A leucine in a loop between two helices marks this site on YrrB, a bacterial TPR repeat-containing protein. It follows an aspartate and a proline, so a binder meets charge and hydrocarbon side by side. The binder here is a nanobody, with residues numbered sequentially along each chain rather than by an antibody scheme. All structures and binding effects are computed, not measured.

Target sequence: MESFEELVSRGEEALAQGAWHRAEECFRDAVALRPTSAHAHSRLGVALARQGRYEEALASFREALQLDPLYAPAYCNIGTVHGERGELEEAVRAYRKALELDPDYAVAHQNLAAVYKRLGRYEEFVRHMKRATRLAARGPRVAGRPGCLVTLLAAGAFLWWGR

Starting nanobody: DVQLVESGGGLVHPGGSLRLSCAASGRTSGITAMGWFRQAPGKDREFVAAIIRSSGSTYYADSVQGRFTISRDNDKNSVYLQMNSLKPEDTAVYYCAALARVPTGGRTSQYAYWGRGTQVTVSS

Backbone model:
Amino acid sequence: MESFEELVSRGEEALAQGAWHRAEECFRDAVALRPTSAHAHSRLGVALARQGRYEEALASFREALQLDPLYAPAYCNIGTVHGERGELEEAVRAYRKALELDPDYAVAHQNLAAVYKRLGRYEEFVRHMKRATRLAARGPRVAGRPGCLVTLLAAGAFLWWGR
Amino acid sequence: DVQLVESGGGLVHPGGSLRLSCAASGRTSGITAMGWFRQAPGKDREFVAAIIRSSGSTYYADSVQGRFTISRDNDKNSVYLQMNSLKPEDTAVYYCAALARVPTGGRTSQYAYWGRGTQVTVSS
């Protein structure tokens, strides 16, 4: 029987390969083995969100927050789901909560900037884009943190602009 | 690095009160939140309460809402947990934890620093 750590690792590999259903299966097994892990619930939510199952994803992220209300990645992922659904003000609120908890969360800055651009709030877009770029330039140390989904609308713009 | 030292645990009858303290020392400038977790025998560690350093916003587990109050003293880098109306199910080791910037690699909890814990026992 796989350990919790092995299940999470295999789920992450499946996410990287775009095998969303396999990732979901791994993370459901991880949650079953350790139902008090905010991390596992949030990663399950990511797999569900990749499949377009947004209400189920939000439920998983909220379960993570029930277990640990200061779990910044869940707020960031909630923001991304809202952004993908066009719920831009909800996305702003969620990303800002993630940044209150972790001011150096590069992906949250990047995603929030994209939402501000969609809202026409260009000063805020530039401010957060600059922060995301600066944080990315500090190196991979921040990359070891459990991730937030990069919004599809932001990924191309930030990659181009940051280069 | 940051060190967290808890105090204030002890034995109390049901319905009683205790006040836990946690003092942070060392490189505390990176701390964004402090709070409390607890672990009862045979159970997983669970969230109890937390407070955001900058805003003072507070969070509570449902099981303690209305009975416990978390507060802070930013000048002393300290947080306090006032525990009222204590129940036998509140019996646990209570750990202070701090959420901080700049965690280094590996698989880790969101909370970068943990205290050694203080025992709270609620018994007739």

At the start, the binder's F47, A50 and Y59 cover P69 and that leucine, L70, in the target's loop. Binder T32, L99 and R101 meet a second target patch running from L101 to D104. Each candidate carries one swap in the nanobody and is compared with the working design, the best so far.

## Candidate 1: Y111F

For predicted binding, Y111F is very harmful. In CDR3, Y111 lies against the target's D68 and forms a hydrogen bond with it. Phenylalanine keeps the ring but lacks the hydroxyl, and the candidate cannot be placed reliably on the target. The likely lesson is that this carboxylate needs a polar partner.

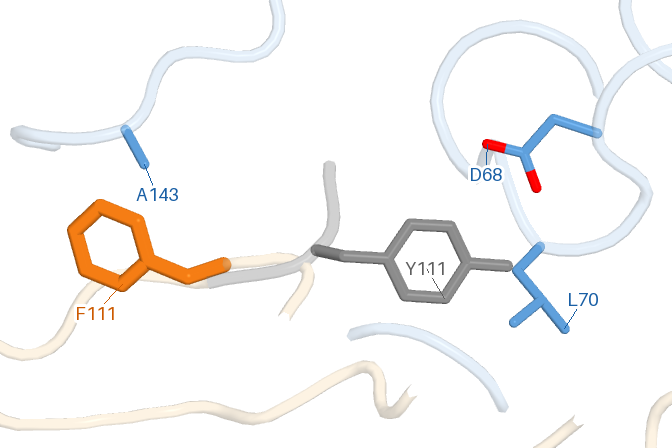
Y111F near target D68, L70 and A143, with the old side chain gray, the new one orange and target residues blue. Here and below, any dashes link polar atoms that lie close in one sampled model; the text goes by what most predictions agree on, which may be fewer bonds.

## Candidate 2: Q110T

The computed effect of Q110T, judged against the working design, is an improvement. This CDR3 position rests against the target's Y71 both before and after, so the contacts do not explain the gain. Threonine is shorter and less flexible than glutamine and may cost less to hold in place. The swap is kept.

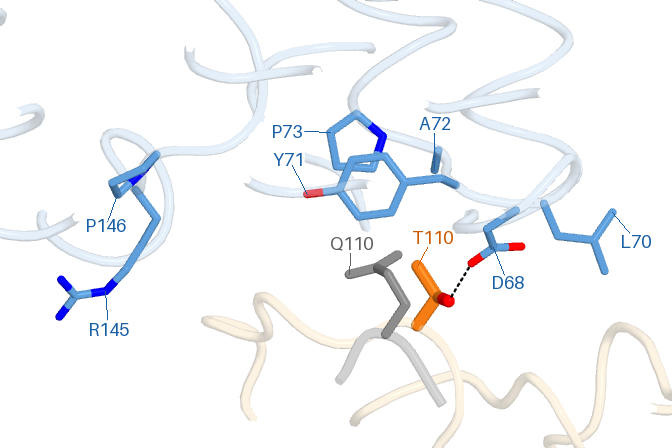
Q110T with target Y71 and neighbors including L70, A72 and P73.

## Candidate 3: S57D

Introduced into the working design, S57D produces a gain in predicted binding. The CDR2 serine has no lasting contact with the target, whereas aspartate forms a salt bridge with K97 on a target helix. It also comes near the target's like-charged E100, but the attraction appears to outweigh the repulsion. S57D joins Q110T in the working design.

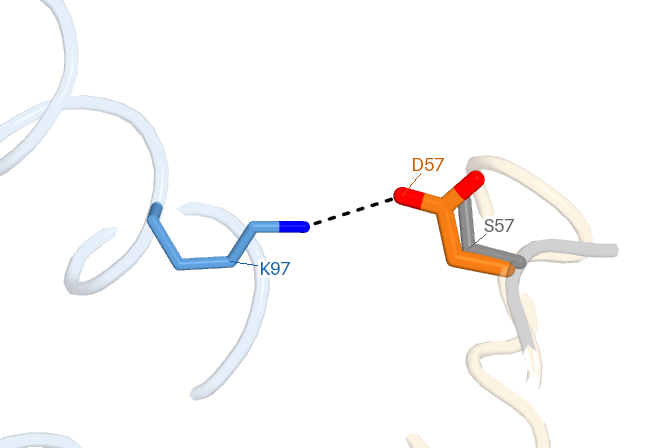
S57D beside target K97.

## Candidate 4: Y111Q

Y111Q is detrimental to modelled binding. Glutamine can donate hydrogen bonds, yet it holds neither of the tyrosine's target partners, D68 and L70. The nanobody settles differently, its A33 taking up contact with target L70 as its I52 and Y59 let go. Since phenylalanine also falls short, the position seems to need both the ring and the hydroxyl it carries.

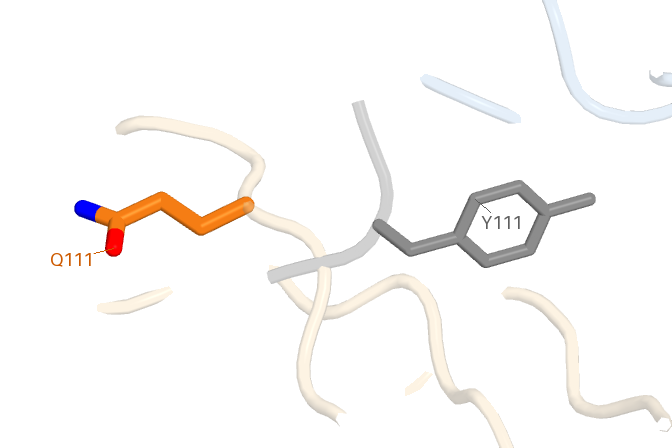
Y111Q, with the old binder laid onto the new pose and no target residue close enough to draw.

## Candidate 5: A33K

The predicted effect of A33K is a large reduction in binding. The CDR1 alanine only grazes the target's L70, and with lysine no dependable arrangement of the complex emerges. A light contact need not mean spare room: a long, charged side chain probably crowds this nonpolar spot.

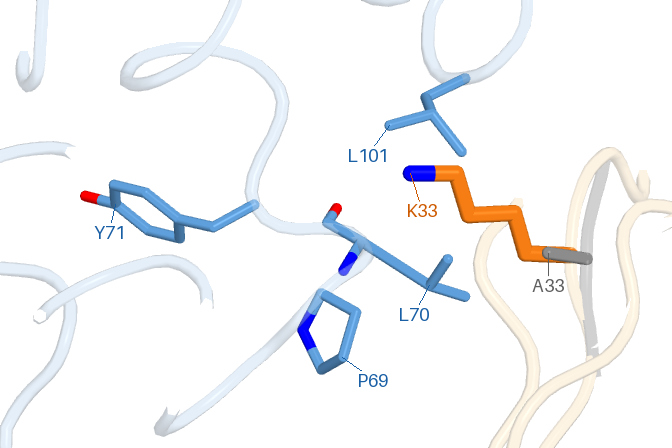
A33K laid onto the earlier design's pose, near target P69, L70, Y71 and L101.

## Candidate 6: T108S

T108S produces no net change in computed binding. The CDR3 threonine leans on the target's P146, while serine, a methyl group smaller, brushes target D102 in an altered pose. Binder S109 also leaves target P73. Neither lost contact appears to matter much, and T108 stays.

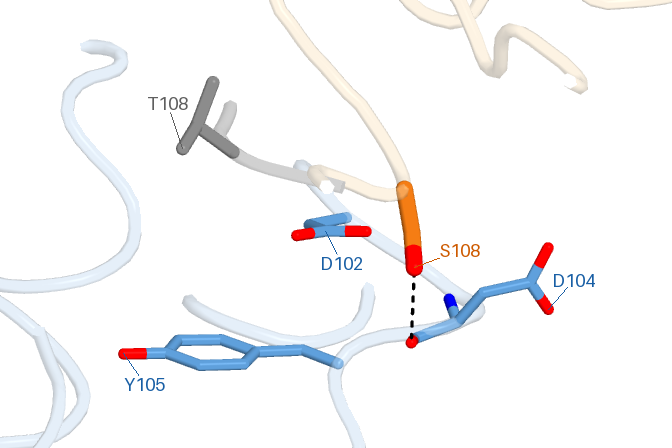
T108S near target D102, D104 and Y105, with the old binder laid onto the new pose.

## Candidate 7: L99E

For binding to the target, L99E is predicted to be severely damaging. L99, at the base of CDR3, sits against the target's L101, one leucine shielding another from water. The glutamate candidate finds no convincing position on the target, plausibly because a carboxylate gives up water here and gets no compensating partner.

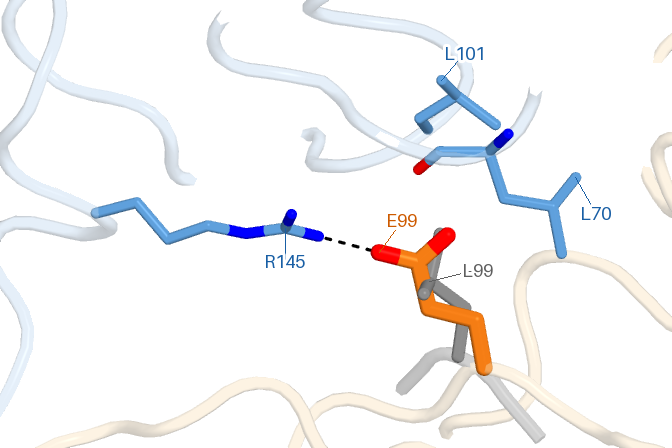
L99E near target L70, L101 and R145.

## Candidate 8: L99P

Judged against the working design, L99P brings a steep fall in expected binding. Proline does not maintain the contact with target L101, and the binder repositions, with new contacts such as its T110 to target D68 failing to compensate. Being nonpolar is apparently not enough, since proline lacks leucine's reach and also constrains the backbone.

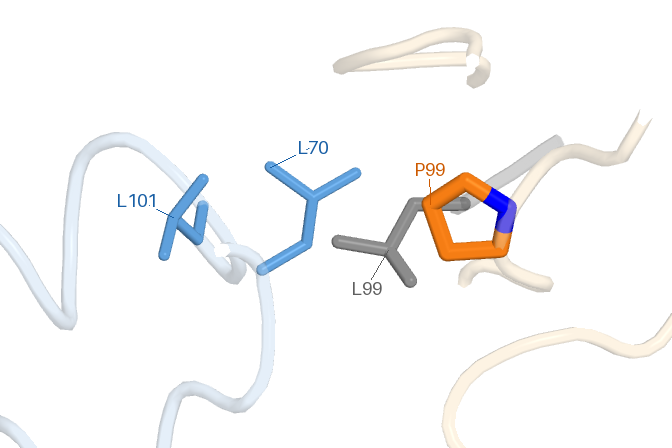
L99P near target L70 and L101.

## Candidate 9: G105P

Introduced into CDR3, G105P produces a loss in predicted binding. Neither residue engages the target consistently, so direct contacts offer no explanation, although the binder moves and its S109 parts from target P73. Glycine allows backbone angles that proline forbids, and the loop may depend on them.

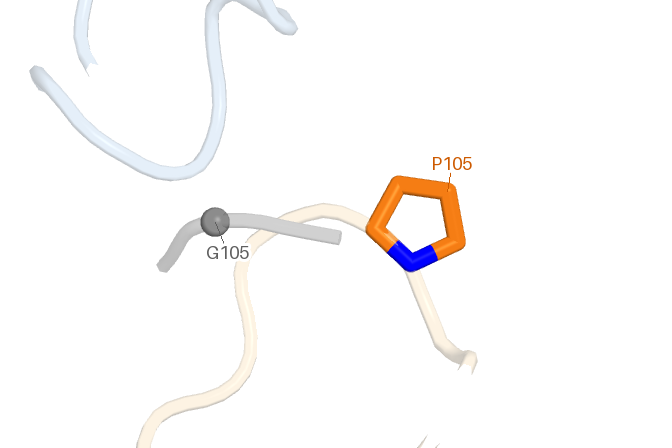
G105P, with the old binder laid onto the new pose and no target residue close enough to draw.

## Candidate 10: S55A

S55A is harmful to computed binding. In CDR2, S55 forms hydrogen bonds with the target's E100 through both side chain and backbone. Alanine makes only glancing contact there, and binder S109 again loses target P73. The missing hydroxyl is the likeliest cause, as a methyl group offers a carboxylate no donor.

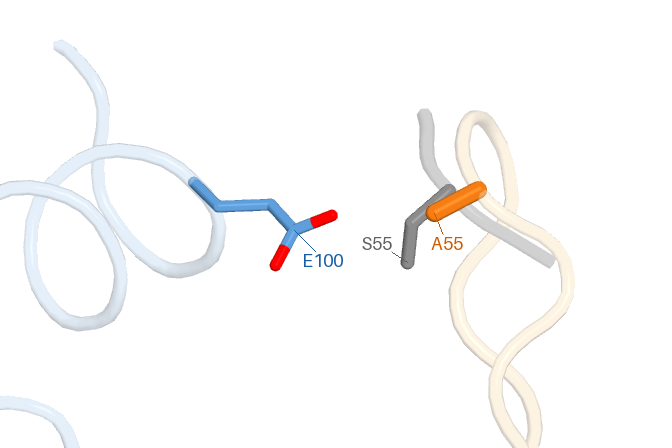
S55A beside target E100.

## Candidate 11: S109R

The effect of S109R on predicted binding is neutral. The CDR3 serine lies against the target's A72 and P73, while arginine, in a changed pose, forms a salt bridge with target D102. The new pair may simply offset the lost contacts and the cost of ordering a long side chain. The swap is not kept.

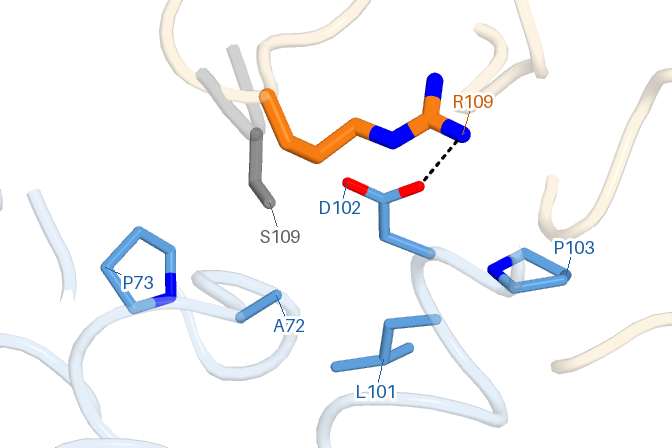
S109R with target A72, P73, L101, D102 and P103.

## Candidate 12: R101N

R101N leaves modelled binding essentially unchanged. The binder's CDR3 arginine covers target P103 and forms a salt bridge with target D104, but it also approaches the target's positive R131. With some repositioning, asparagine keeps the P103 contact and accepts or donates a hydrogen bond at D104. Losing an attraction and a repulsion together may even out, and R101 remains.

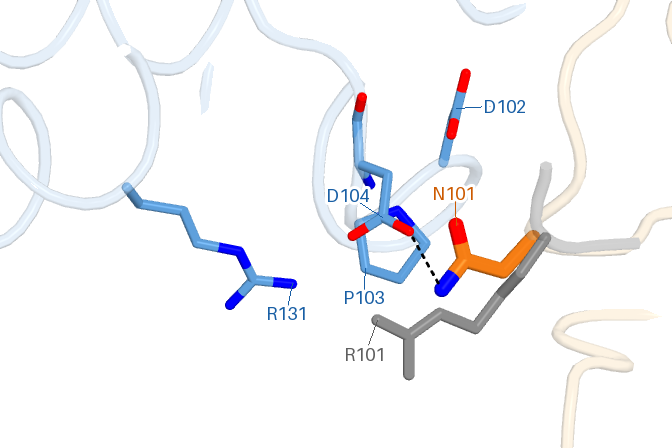
R101N with target D102, P103, D104 and R131.

## Candidate 13: A112R

For predicted binding, A112R is beneficial. The CDR3 alanine has no persistent target partner, whereas arginine forms a salt bridge with the target's D68 and a hydrogen bond to the backbone of its L70. Its long side chain ends in a positive, donor-rich group suited to both, which probably accounts for the gain.

The interface also rearranges. Binder A33 closes on target L70 as binder I52 and Y59 release it, and binder R107 and T110 reach target R138 and D102, respectively. The contact between binder S109 and target P73 disappears here too, so its loss is a poor explanation for the earlier setbacks. A112R is carried forward with Q110T and S57D.

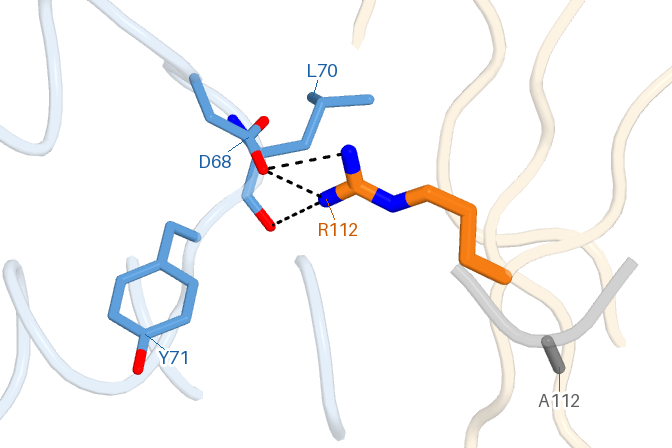
A112R with target D68, L70 and Y71.

## Candidate 14: R101A

The computed effect of R101A, set against the updated working design, is neutral. Alanine gives up the salt bridge with target D104, escapes target R131 and only skims target P103. Elsewhere, binder S54 gains a hydrogen bond to target E100. Together with the asparagine result, this suggests that the arginine contributes little overall. The working design is unchanged.

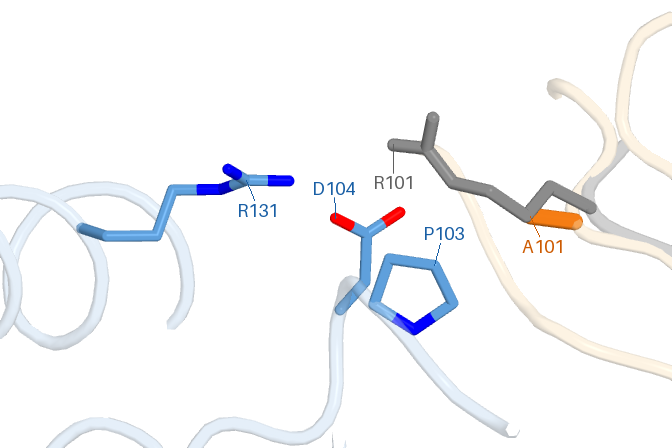
R101A near target P103, D104 and R131.

## Candidate 15: R112L

R112L produces a loss in expected binding. Leucine can supply neither the salt bridge to target D68 nor the hydrogen bond to the backbone of target L70, which it merely brushes. Arginine thus outperforms both a small and a large nonpolar residue, pointing to its charge and donors more than its bulk.

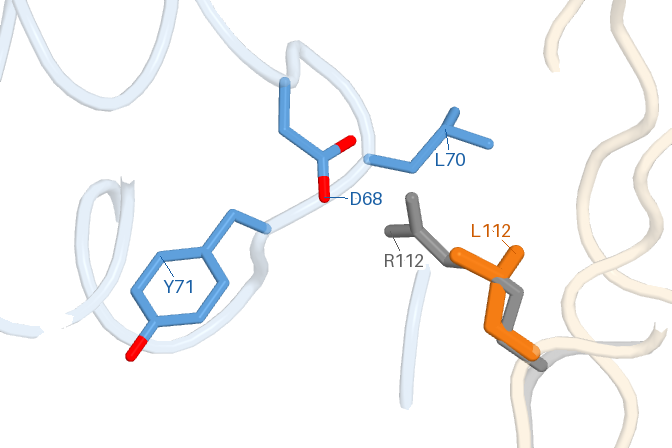
R112L with target D68, L70 and Y71.

## Candidate 16: T32Y

T32Y is strongly unfavorable for predicted binding. In CDR1, T32 fits against the target's L101 and P103 and forms a hydrogen bond with the L101 backbone. Tyrosine touches target L101 and D102 but loses that bond. The binder is displaced, separating its A33 from target L70, its D57 from target K97 and its L99 from target L101. The ring is probably too large for a place where the backbones come close.

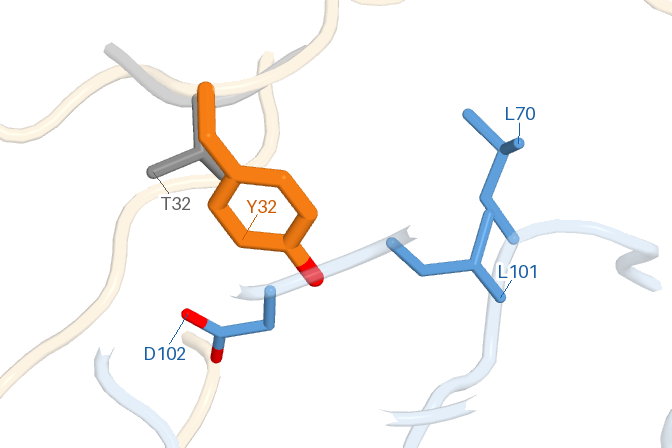
T32Y near target L70, L101 and D102, with the old binder laid onto the new pose.

## Candidate 17: L99Y

The modelled effect of L99Y is a sharp reduction in binding. In the working design, L99 now touches both target leucines, L70 and L101. Tyrosine keeps L70 and adds a hydrogen bond to target D68, but loses L101. As the complex adjusts, binder R112 loses its bond to the target backbone, and binder D44 and R107 also give up packing contacts. Glutamate, proline and tyrosine all fare poorly, suggesting that leucine's shape matters along with its nonpolar character.

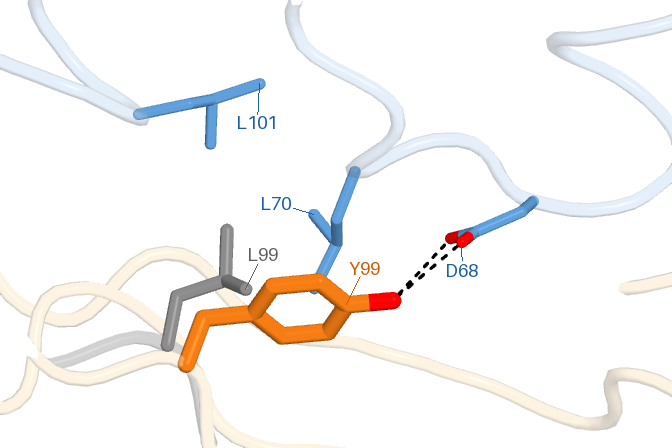
L99Y with target D68, L70 and L101.

## The resulting design

The best design is Q110T+S57D+A112R. It is predicted to bind far better than the starting nanobody, and its interface is modelled with confidence.

Final nanobody: DVQLVESGGGLVHPGGSLRLSCAASGRTSGITAMGWFRQAPGKDREFVAAIIRSSGDTYYADSVQGRFTISRDNDKNSVYLQMNSLKPEDTAVYYCAALARVPTGGRTSTYRYWGRGTQVTVSS

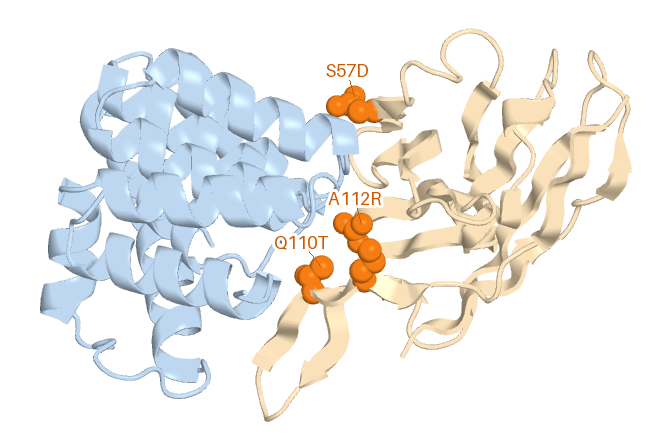
The whole final complex, with the target pale blue, the binder pale orange and the side chains that differ from the start as orange spheres.

## What this target asks of a binder

The predictions favor a close nonpolar fit around the target's L70 and L101. The binder provides it with a leucine at 99 touching both, a small alanine at 33, and a compact threonine at 32 that also bonds to the target backbone. Binder F47, A50, I52 and Y59 extend the contact surface, though none is tested by a swap.

Around this center, the predictions favor polar partners for particular target charges. Target D68 is best served by tyrosine at binder position 111 and arginine at 112, and target K97 by aspartate at 57. Serine at 55 is preferred to alanine beside target E100, although its bonds are not a steady feature of the final model. Threonine is preferred to glutamine at 110, for reasons that remain unclear.

Binder positions 101, 108 and 109 tolerate the swaps tried, and salt bridges to target D102 or D104 bring no evident net benefit. The computed results argue against charge or bulk near the central leucines, proline at binder positions 99 or 105, and removing the hydrogen bond donors that face target D68 and E100.